# Mutating a minibinder against a cyclophilin-like protein

The binder covers a surface of short strands and loops, where aromatic rings lie among serines, threonines and a few charged side chains. This surface belongs to a cyclophilin-like domain-containing protein from Pseudomonadota, and the sequence shown may be just one domain of it. None of these binders has been made or assayed, so all structures and outcomes are predictions.

Target sequence: MKILFSFADQSFTATMDDTPSSRDLWDMLPLDLTAQDFSTNEKIATLPRKLSEEGAGPFTNPQPGDLCTYTPWGNLALFHAPYSYSPDLIRLGRLDGGVDPLRVRGTYPLHVSRLP

Starting minibinder, 93 residues: GKEFEYETDNFVLYIRIGKKGDKYKVQVALIDKADPSGDPILTLTVTAEFDGDDVVDYDESVEAFSDDALEFYEEHEDEIWDFVKEAVKEARQ

The predicted pose of the binder on its target:
Amino acid sequence: MKILFSFADQSFTATMDDTPSSRDLWDMLPLDLTAQDFSTNEKIATLPRKLSEEGAGPFTNPQPGDLCTYTPWGNLALFHAPYSYSPDLIRLGRLDGGVDPLRVRGTYPLHVSRLP
Amino acid sequence: GKEFEYETDNFVLYIRIGKKGDKYKVQVALIDKADPSGDPILTLTVTAEFDGDDVVDYDESVEAFSDDALEFYEEHEDEIWDFVKEAVKEARQ
């Protein structure tokens, strides 16, 4: 499973894990969201609803480029700098081409779609 | 969900708060202003449970990138928790 993130004149892709949470996101695509900054290391985009947490558990080796969902809010969390594990995060996948597109601060429309 | 930012001479906190059922879920990113990277050095995760206006329980976990980060958190812990409690109070109205 690959997904495409598009905003303004930028785009990037992510490769999704094969999990119930990742399938839940896949099944609701395409989406028009708003991406904004949180902290110094993260872009966030609120989802229309919270994702399934079926079978979710702790993950290891959090790295820049991870795509997560923050379960208490129900948003996508795209990390572009070092971050720590939290039990309120579920990792969904990883960005394919590095994090540079995420580092431009600001609020942007974000289109999320499936890549065949 | 709600987000908060607090800044002192020594650190910055980014706080986000959401809910699961009747529990408030809090995530805190701690930034040491002496660290030129500007990256969070530690994440504090809090679950706050209430009965009416009274807090019944706080459950917390800390994920620090280093022992130095943990020491920094412990040095400023009282002030950090004052901000966390303020953010929770504001999130509840």

Every mutation is in the binder, and each mutant is built from, and compared with, the best design so far.

## G18S

Problem: What does G18S, in strand 2, do to binding?

Solution: It is predicted to be very harmful. Gly18 lies close to the target's Tyr70 and Pro72, and with serine no reliable binding pose emerges. There may be no room here for a side chain.

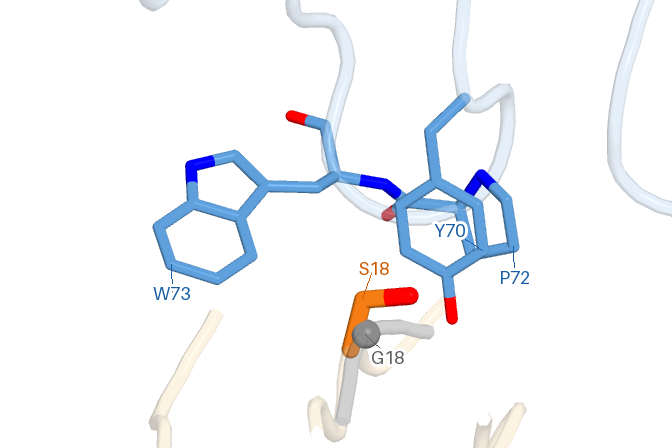
G18S on the earlier pose near target Tyr70, Pro72 and Trp73, with the old side chain gray, the new one orange and target residues blue. The close-ups each come from a single predicted structure, whose polar contacts are dashed; the text counts only contacts that most of the models share.

## A29S

Problem: How does A29S, in strand 3, fare?

Solution: The predicted effect is positive, making this the best design so far. Alanine grazes target Ser39, while serine also brushes Phe38. Elsewhere, binder Glu63 settles against target Ser84, but binder Gln27 and Thr45 lose hydrogen bonds to target Ser86. A hydroxyl plausibly suits the polar neighbor, although these contacts do not clearly explain the gain.

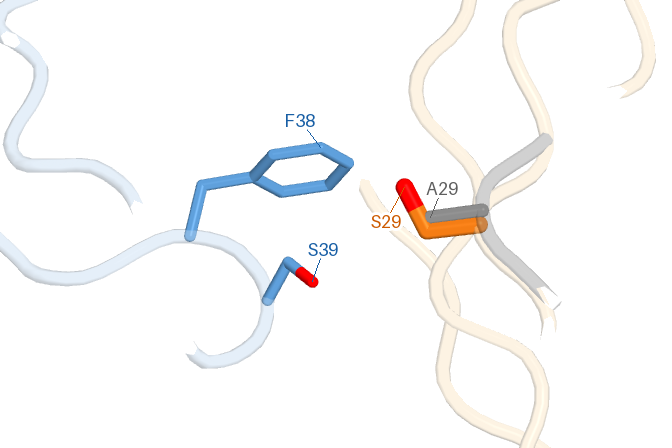
A29S beside target Phe38 and Ser39.

## G18S+V26A+F65L

Problem: What happens when G18S joins V26A in strand 3 and F65L in a loop?

Solution: This mutant is expected to be a much weaker binder. Val26 normally skims target Tyr70 and Phe65 rests on target Pro82 and Tyr83, but now no dependable pose is found. G18S does that alone, so little can be learned about its companions.

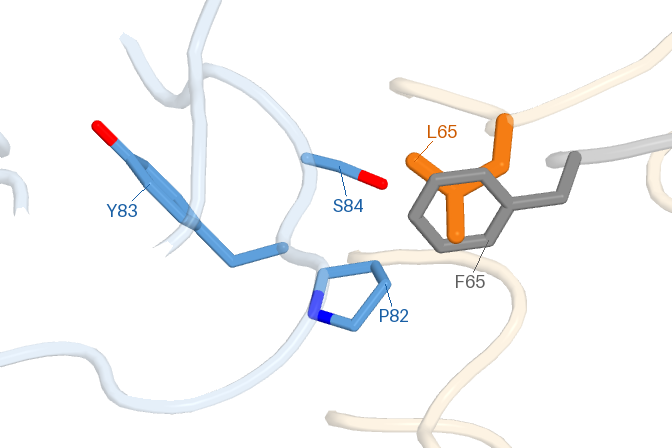
F65L near target Pro82, Tyr83 and Ser84.

## R16M+I31H+G38H

Problem: How do R16M in strand 2, I31H in strand 3 and G38H in a loop affect binding?

Solution: The combination is predicted to be very harmful. Arg16 lies against target Phe38 and Tyr70 and forms a salt bridge with Glu42. Ile31 grazes target Thr40, to which the Gly38 backbone hydrogen-bonds. The mutant has no convincing pose. Methionine's lack of charge is a likely cause, but either histidine could contribute.

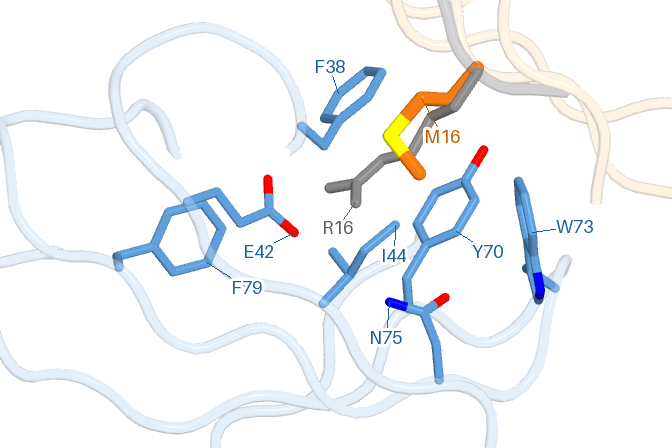
R16M on the earlier pose, among target residues including Phe38, Glu42, Tyr70 and Trp73.

## D39N+E63Y+F65M

Problem: What follows from E63Y in strand 5 with the loop mutations D39N and F65M?

Solution: The mutant is predicted to bind more tightly and becomes the best design so far, retaining A29S. Where Glu63 only leaned on target Ser84, Tyr63 hydrogen-bonds to it through the backbone and packs against Tyr85. Position 65 shifts from target Pro82 and Tyr83 to Tyr83 and Ser84, while position 39 keeps its faint contacts.

Binder Gln27, Ser29 and Thr43 also gain hydrogen bonds, to target Ser86, Ser39 and Ser84 respectively. Removing two negative charges may help the binder settle against these uncharged loop residues, but no single mutation can take the credit.

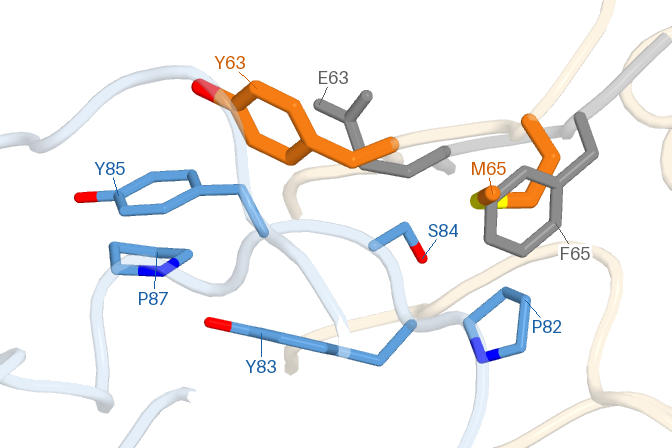
F65M and E63Y along target Pro82, Tyr83, Ser84, Tyr85 and Pro87.

## L42N

Problem: Does L42N, in strand 4, change binding?

Solution: The predicted effect is strongly negative. Leucine only grazes target Ser84, and asparagine makes no lasting contact. Distant contacts disappear too, including binder Arg16 against target Tyr70 and the backbone hydrogen bond from binder Lys19 to target Lys50. This suggests that leucine helps hold the binder's strands in shape.

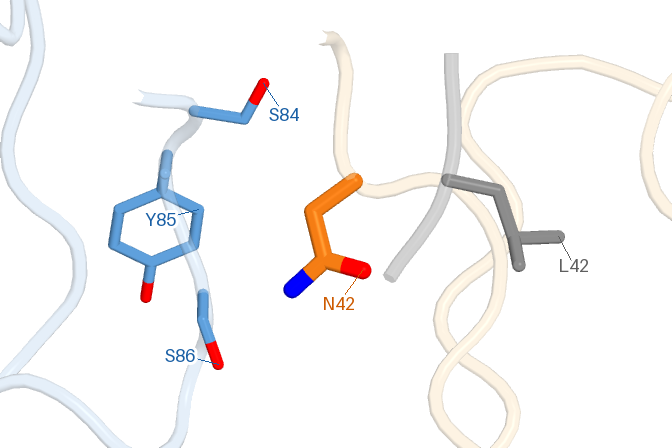
L42N near target Ser84, Tyr85 and Ser86, with the old binder overlaid on the new pose.

## Y14M+I15L+L42F

Problem: What about Y14M and I15L in strand 2, together with L42F?

Solution: The mutant is predicted to bind far more weakly. Tyr14 covers target Phe38 and Ser39, but methionine packs only on Ser39. Position 15 still brushes target Phe38, and Phe42 makes no lasting contact. Binder Lys19 also loses its backbone hydrogen bond to target Pro72. Losing the ring at 14 or crowding position 42 could be responsible.

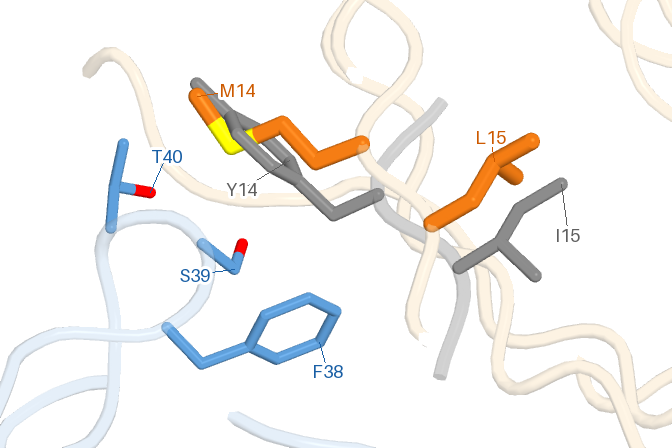
Y14M and I15L beside target Phe38, Ser39 and Thr40.

## G1V+I31Y+Y63V

Problem: How does G1V, at the N-terminus, fare with I31Y and Y63V?

Solution: A much weaker binder is expected, despite some new contacts. Val1 packs on target Trp73, and Tyr31 adds hydrogen bonds to target Ser39 and Thr40. However, Val63 loses the backbone bond to target Ser84, and binder Ser29, Gly38 and Pro40 lose their holds on target Ser39, Thr40 and Asn41. The bulky Tyr31 may displace its neighbors, though it is not tried alone.

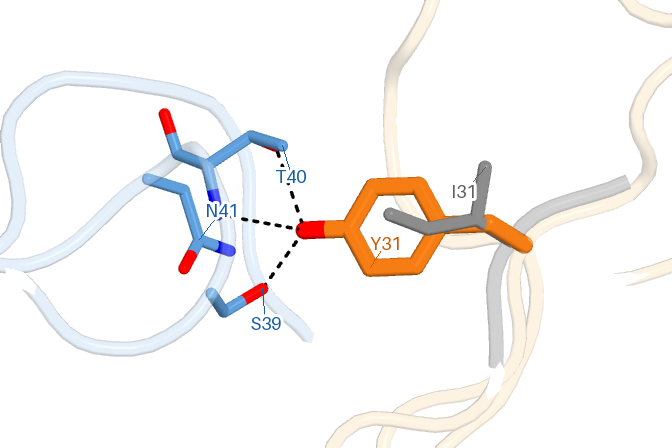
I31Y beside target Ser39, Thr40 and Asn41.

## Y14Q+Q27W+T43S

Problem: What results from Y14Q with Q27W in strand 3 and T43S in strand 4?

Solution: The predicted effect is strongly negative, and no reliable pose remains. Besides removing the Tyr14 ring, the mutant replaces Gln27, which packs on target Tyr70 and hydrogen-bonds to Ser86, and Thr43, which hydrogen-bonds to target Ser84. Serine keeps a hydroxyl, so the lost ring or the large tryptophan seems the likelier cause.

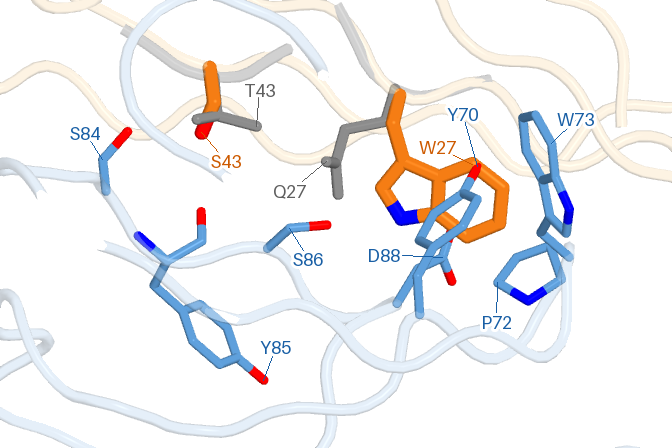
Q27W and T43S on the earlier pose, near target residues including Tyr70, Ser84 and Ser86.

## R16F

Problem: What does R16F do by itself?

Solution: It is predicted to be very harmful. Arg16 packs among target Phe38, Tyr70 and Trp73 while pairing with Glu42, and phenylalanine yields no dependable pose. Aromatic surroundings apparently do not suffice for a ring: the site seems to need arginine's reach and positive charge.

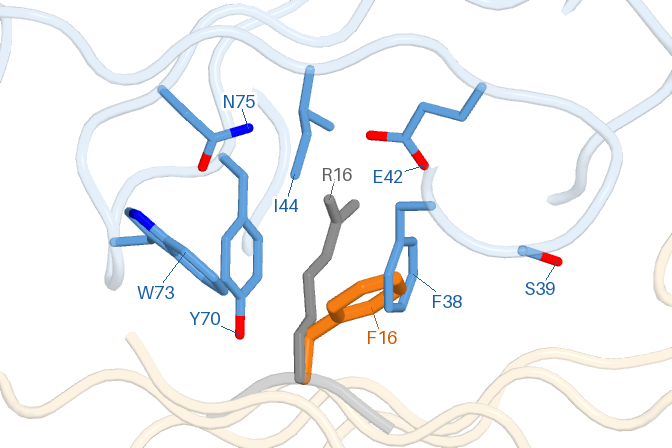
R16F on the earlier pose, among target residues including Phe38, Glu42, Tyr70 and Trp73.

## Y63S

Problem: How does the binder respond to Y63S?

Solution: The mutation is predicted to be harmless, but with no clear gain Tyr63 stays. Serine preserves the backbone hydrogen bond to target Ser84 and trades packing on Tyr85 for a hydrogen bond to that residue's backbone. The tyrosine ring therefore appears replaceable.

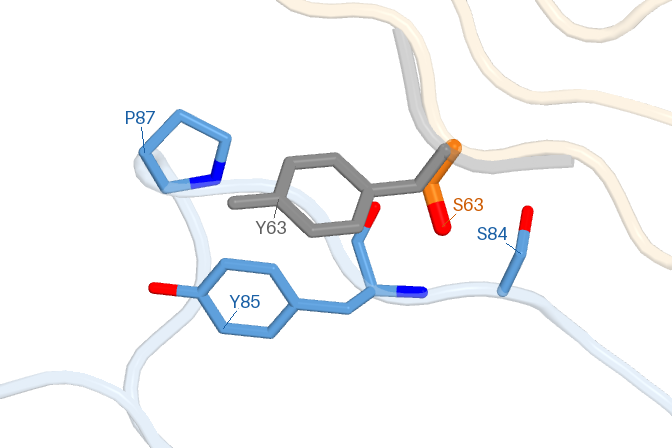
Y63S near target Ser84, Tyr85 and Pro87.

## Y14F

Problem: What is the effect of Y14F?

Solution: The predicted effect is neutral, and Tyr14 is kept. Phenylalanine covers target Phe38 and Ser39 just as tyrosine does, suggesting that the ring makes the contact and the hydroxyl adds little.

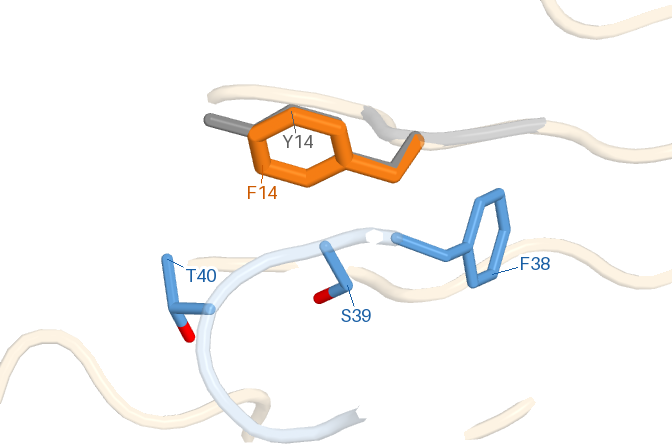
Y14F against target Phe38, Ser39 and Thr40.

## G1Y+R16V+K20S

Problem: How do G1Y, R16V and K20S, the latter two in strand 2, act together?

Solution: The mutant is expected to be a far weaker binder and has no convincing pose. Gly1 offers only a slight touch on target Trp73, but Lys20 forms a salt bridge with target Glu53, hydrogen-bonds to Thr71 and packs on Thr71 and Pro72. Removing both Arg16 and Lys20 eliminates two charge pairs, though losing Arg16 may be enough.

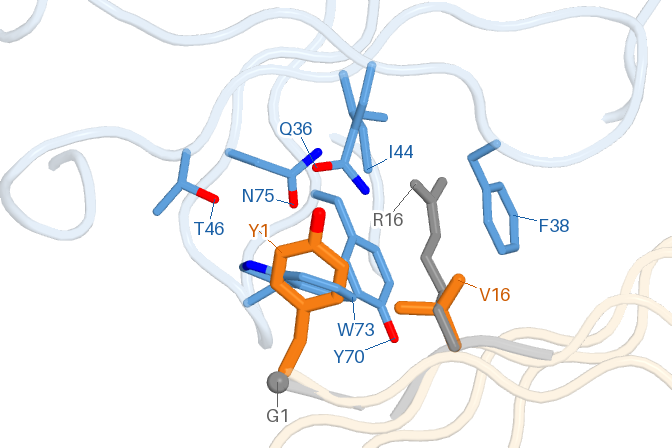
R16V and G1Y on the earlier pose, near target residues including Phe38, Tyr70 and Trp73.

## E3D+T43V+Y63W

Problem: What comes of E3D in strand 1, combined with T43V and Y63W?

Solution: These mutations are predicted to be very harmful together. The shorter Asp3 still hydrogen-bonds to target Gln36 but no longer packs on Phe38 and Trp73. Val43 loses both of threonine's hydrogen bonds to target Ser84. Trp63 keeps its backbone bond and spreads over target Tyr85, Ser86 and Pro87, yet binder Gln27 and Thr45 lose their bonds to Ser86. Extra packing apparently cannot offset these losses.

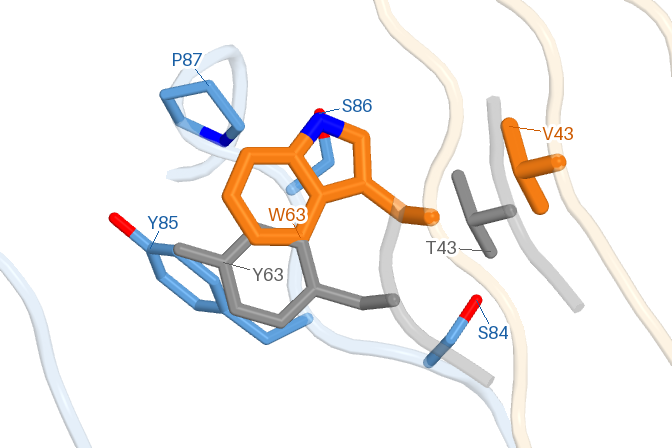
Y63W and T43V along target Ser84, Tyr85, Ser86 and Pro87.

## G38D

Problem: Does G38D alter binding?

Solution: It is predicted to be harmless, with no clear advantage, so Gly38 remains. Aspartate keeps the hydrogen bond to target Thr40. That bond uses the binder's backbone, which probably explains the tolerance.

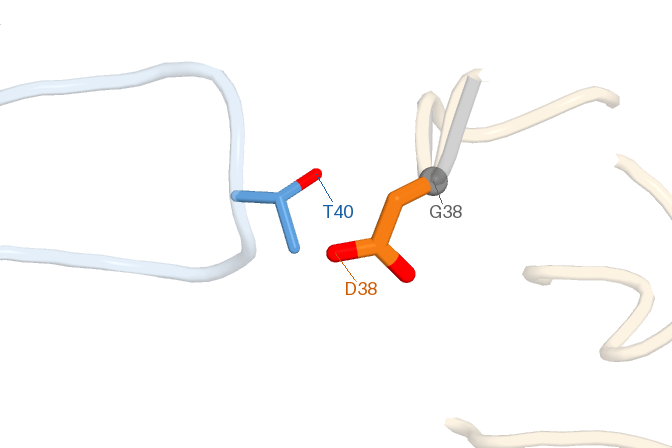
G38D beside target Thr40.

## G1P+K2A+M65L

Problem: How do G1P and K2A, near the N-terminus, fare alongside M65L?

Solution: The predicted effect is about neutral, and the best design so far stands. Pro1 packs on target Trp73, which position 2 still grazes, and Leu65 adds target Pro82 to methionine's contacts. Binder Ile17 gains a backbone bond to target Trp73, while binder Glu3 and Lys19 lose hydrogen bonds to target Gln36 and Lys50. Gains and losses may simply cancel.

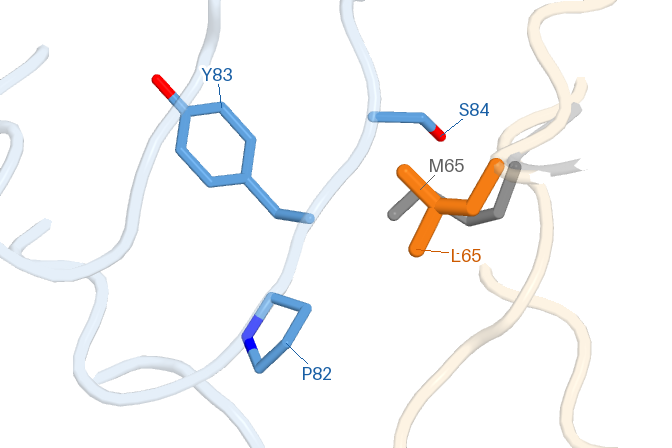
M65L against target Pro82, Tyr83 and Ser84.

## E3R+Y14G+R16I

Problem: What happens with E3R, Y14G and R16I together?

Solution: The mutant is predicted to bind much more weakly, with no reliable pose. All three original side chains pack on target Phe38, so this patch changes wholesale, and isoleucine cannot form a salt bridge with target Glu42. Their separate effects are unresolved, but every replacement of Arg16 has accompanied a lost pose.

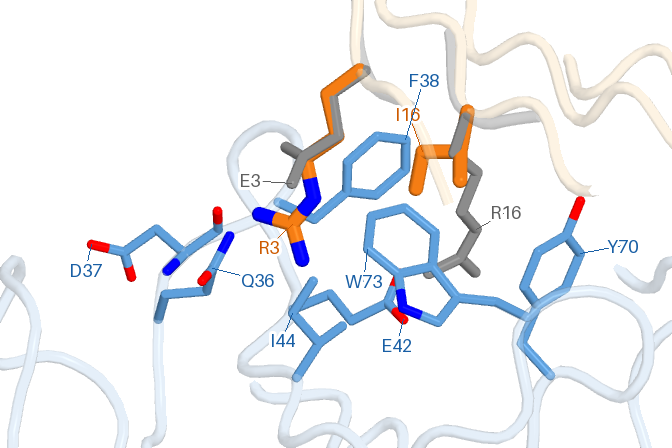
R16I and E3R on the earlier pose, near target residues including Gln36, Phe38, Glu42 and Trp73.

## What this target wants from a binder

The best design overall carries A29S+D39N+E63Y+F65M. It has a confidently modelled interface and is expected to be a much stronger binder than the starting design.

Final sequence: GKEFEYETDNFVLYIRIGKKGDKYKVQVSLIDKADPSGNPILTLTVTAEFDGDDVVDYDESVYAMSDDALEFYEEHEDEIWDFVKEAVKEARQ

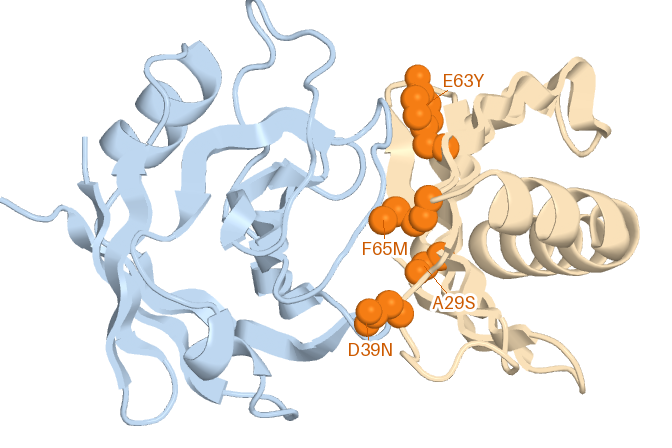
The whole final complex, with the target pale blue, the binder pale orange and side chains that differ from the start as orange spheres.

The predictions favor arginine at binder position 16, lying among target Phe38, Tyr70 and Trp73 and paired with Glu42. Nearby they favor glycine at 18 and an aromatic ring, tyrosine or phenylalanine, at 14. Binder Lys20 and Lys25 pair with target Glu53 and Asp88, although neither is mutated alone.

Along the target's polar loops, the favored design offers hydrogen-bonding side chains: binder Ser29 to target Ser39, Thr43 to Ser84, and Gln27 and Thr45 to Ser86. Binder positions 38 and 63 hydrogen-bond through their backbones and accept aspartate and serine respectively, while methionine or leucine at 65 can cover target Tyr83.

The predictions argue against replacing Arg16, adding a side chain at 18 or changing Leu42, despite its slight contact with the target. They also caution against gaining bulky contacts at the expense of existing hydrogen bonds.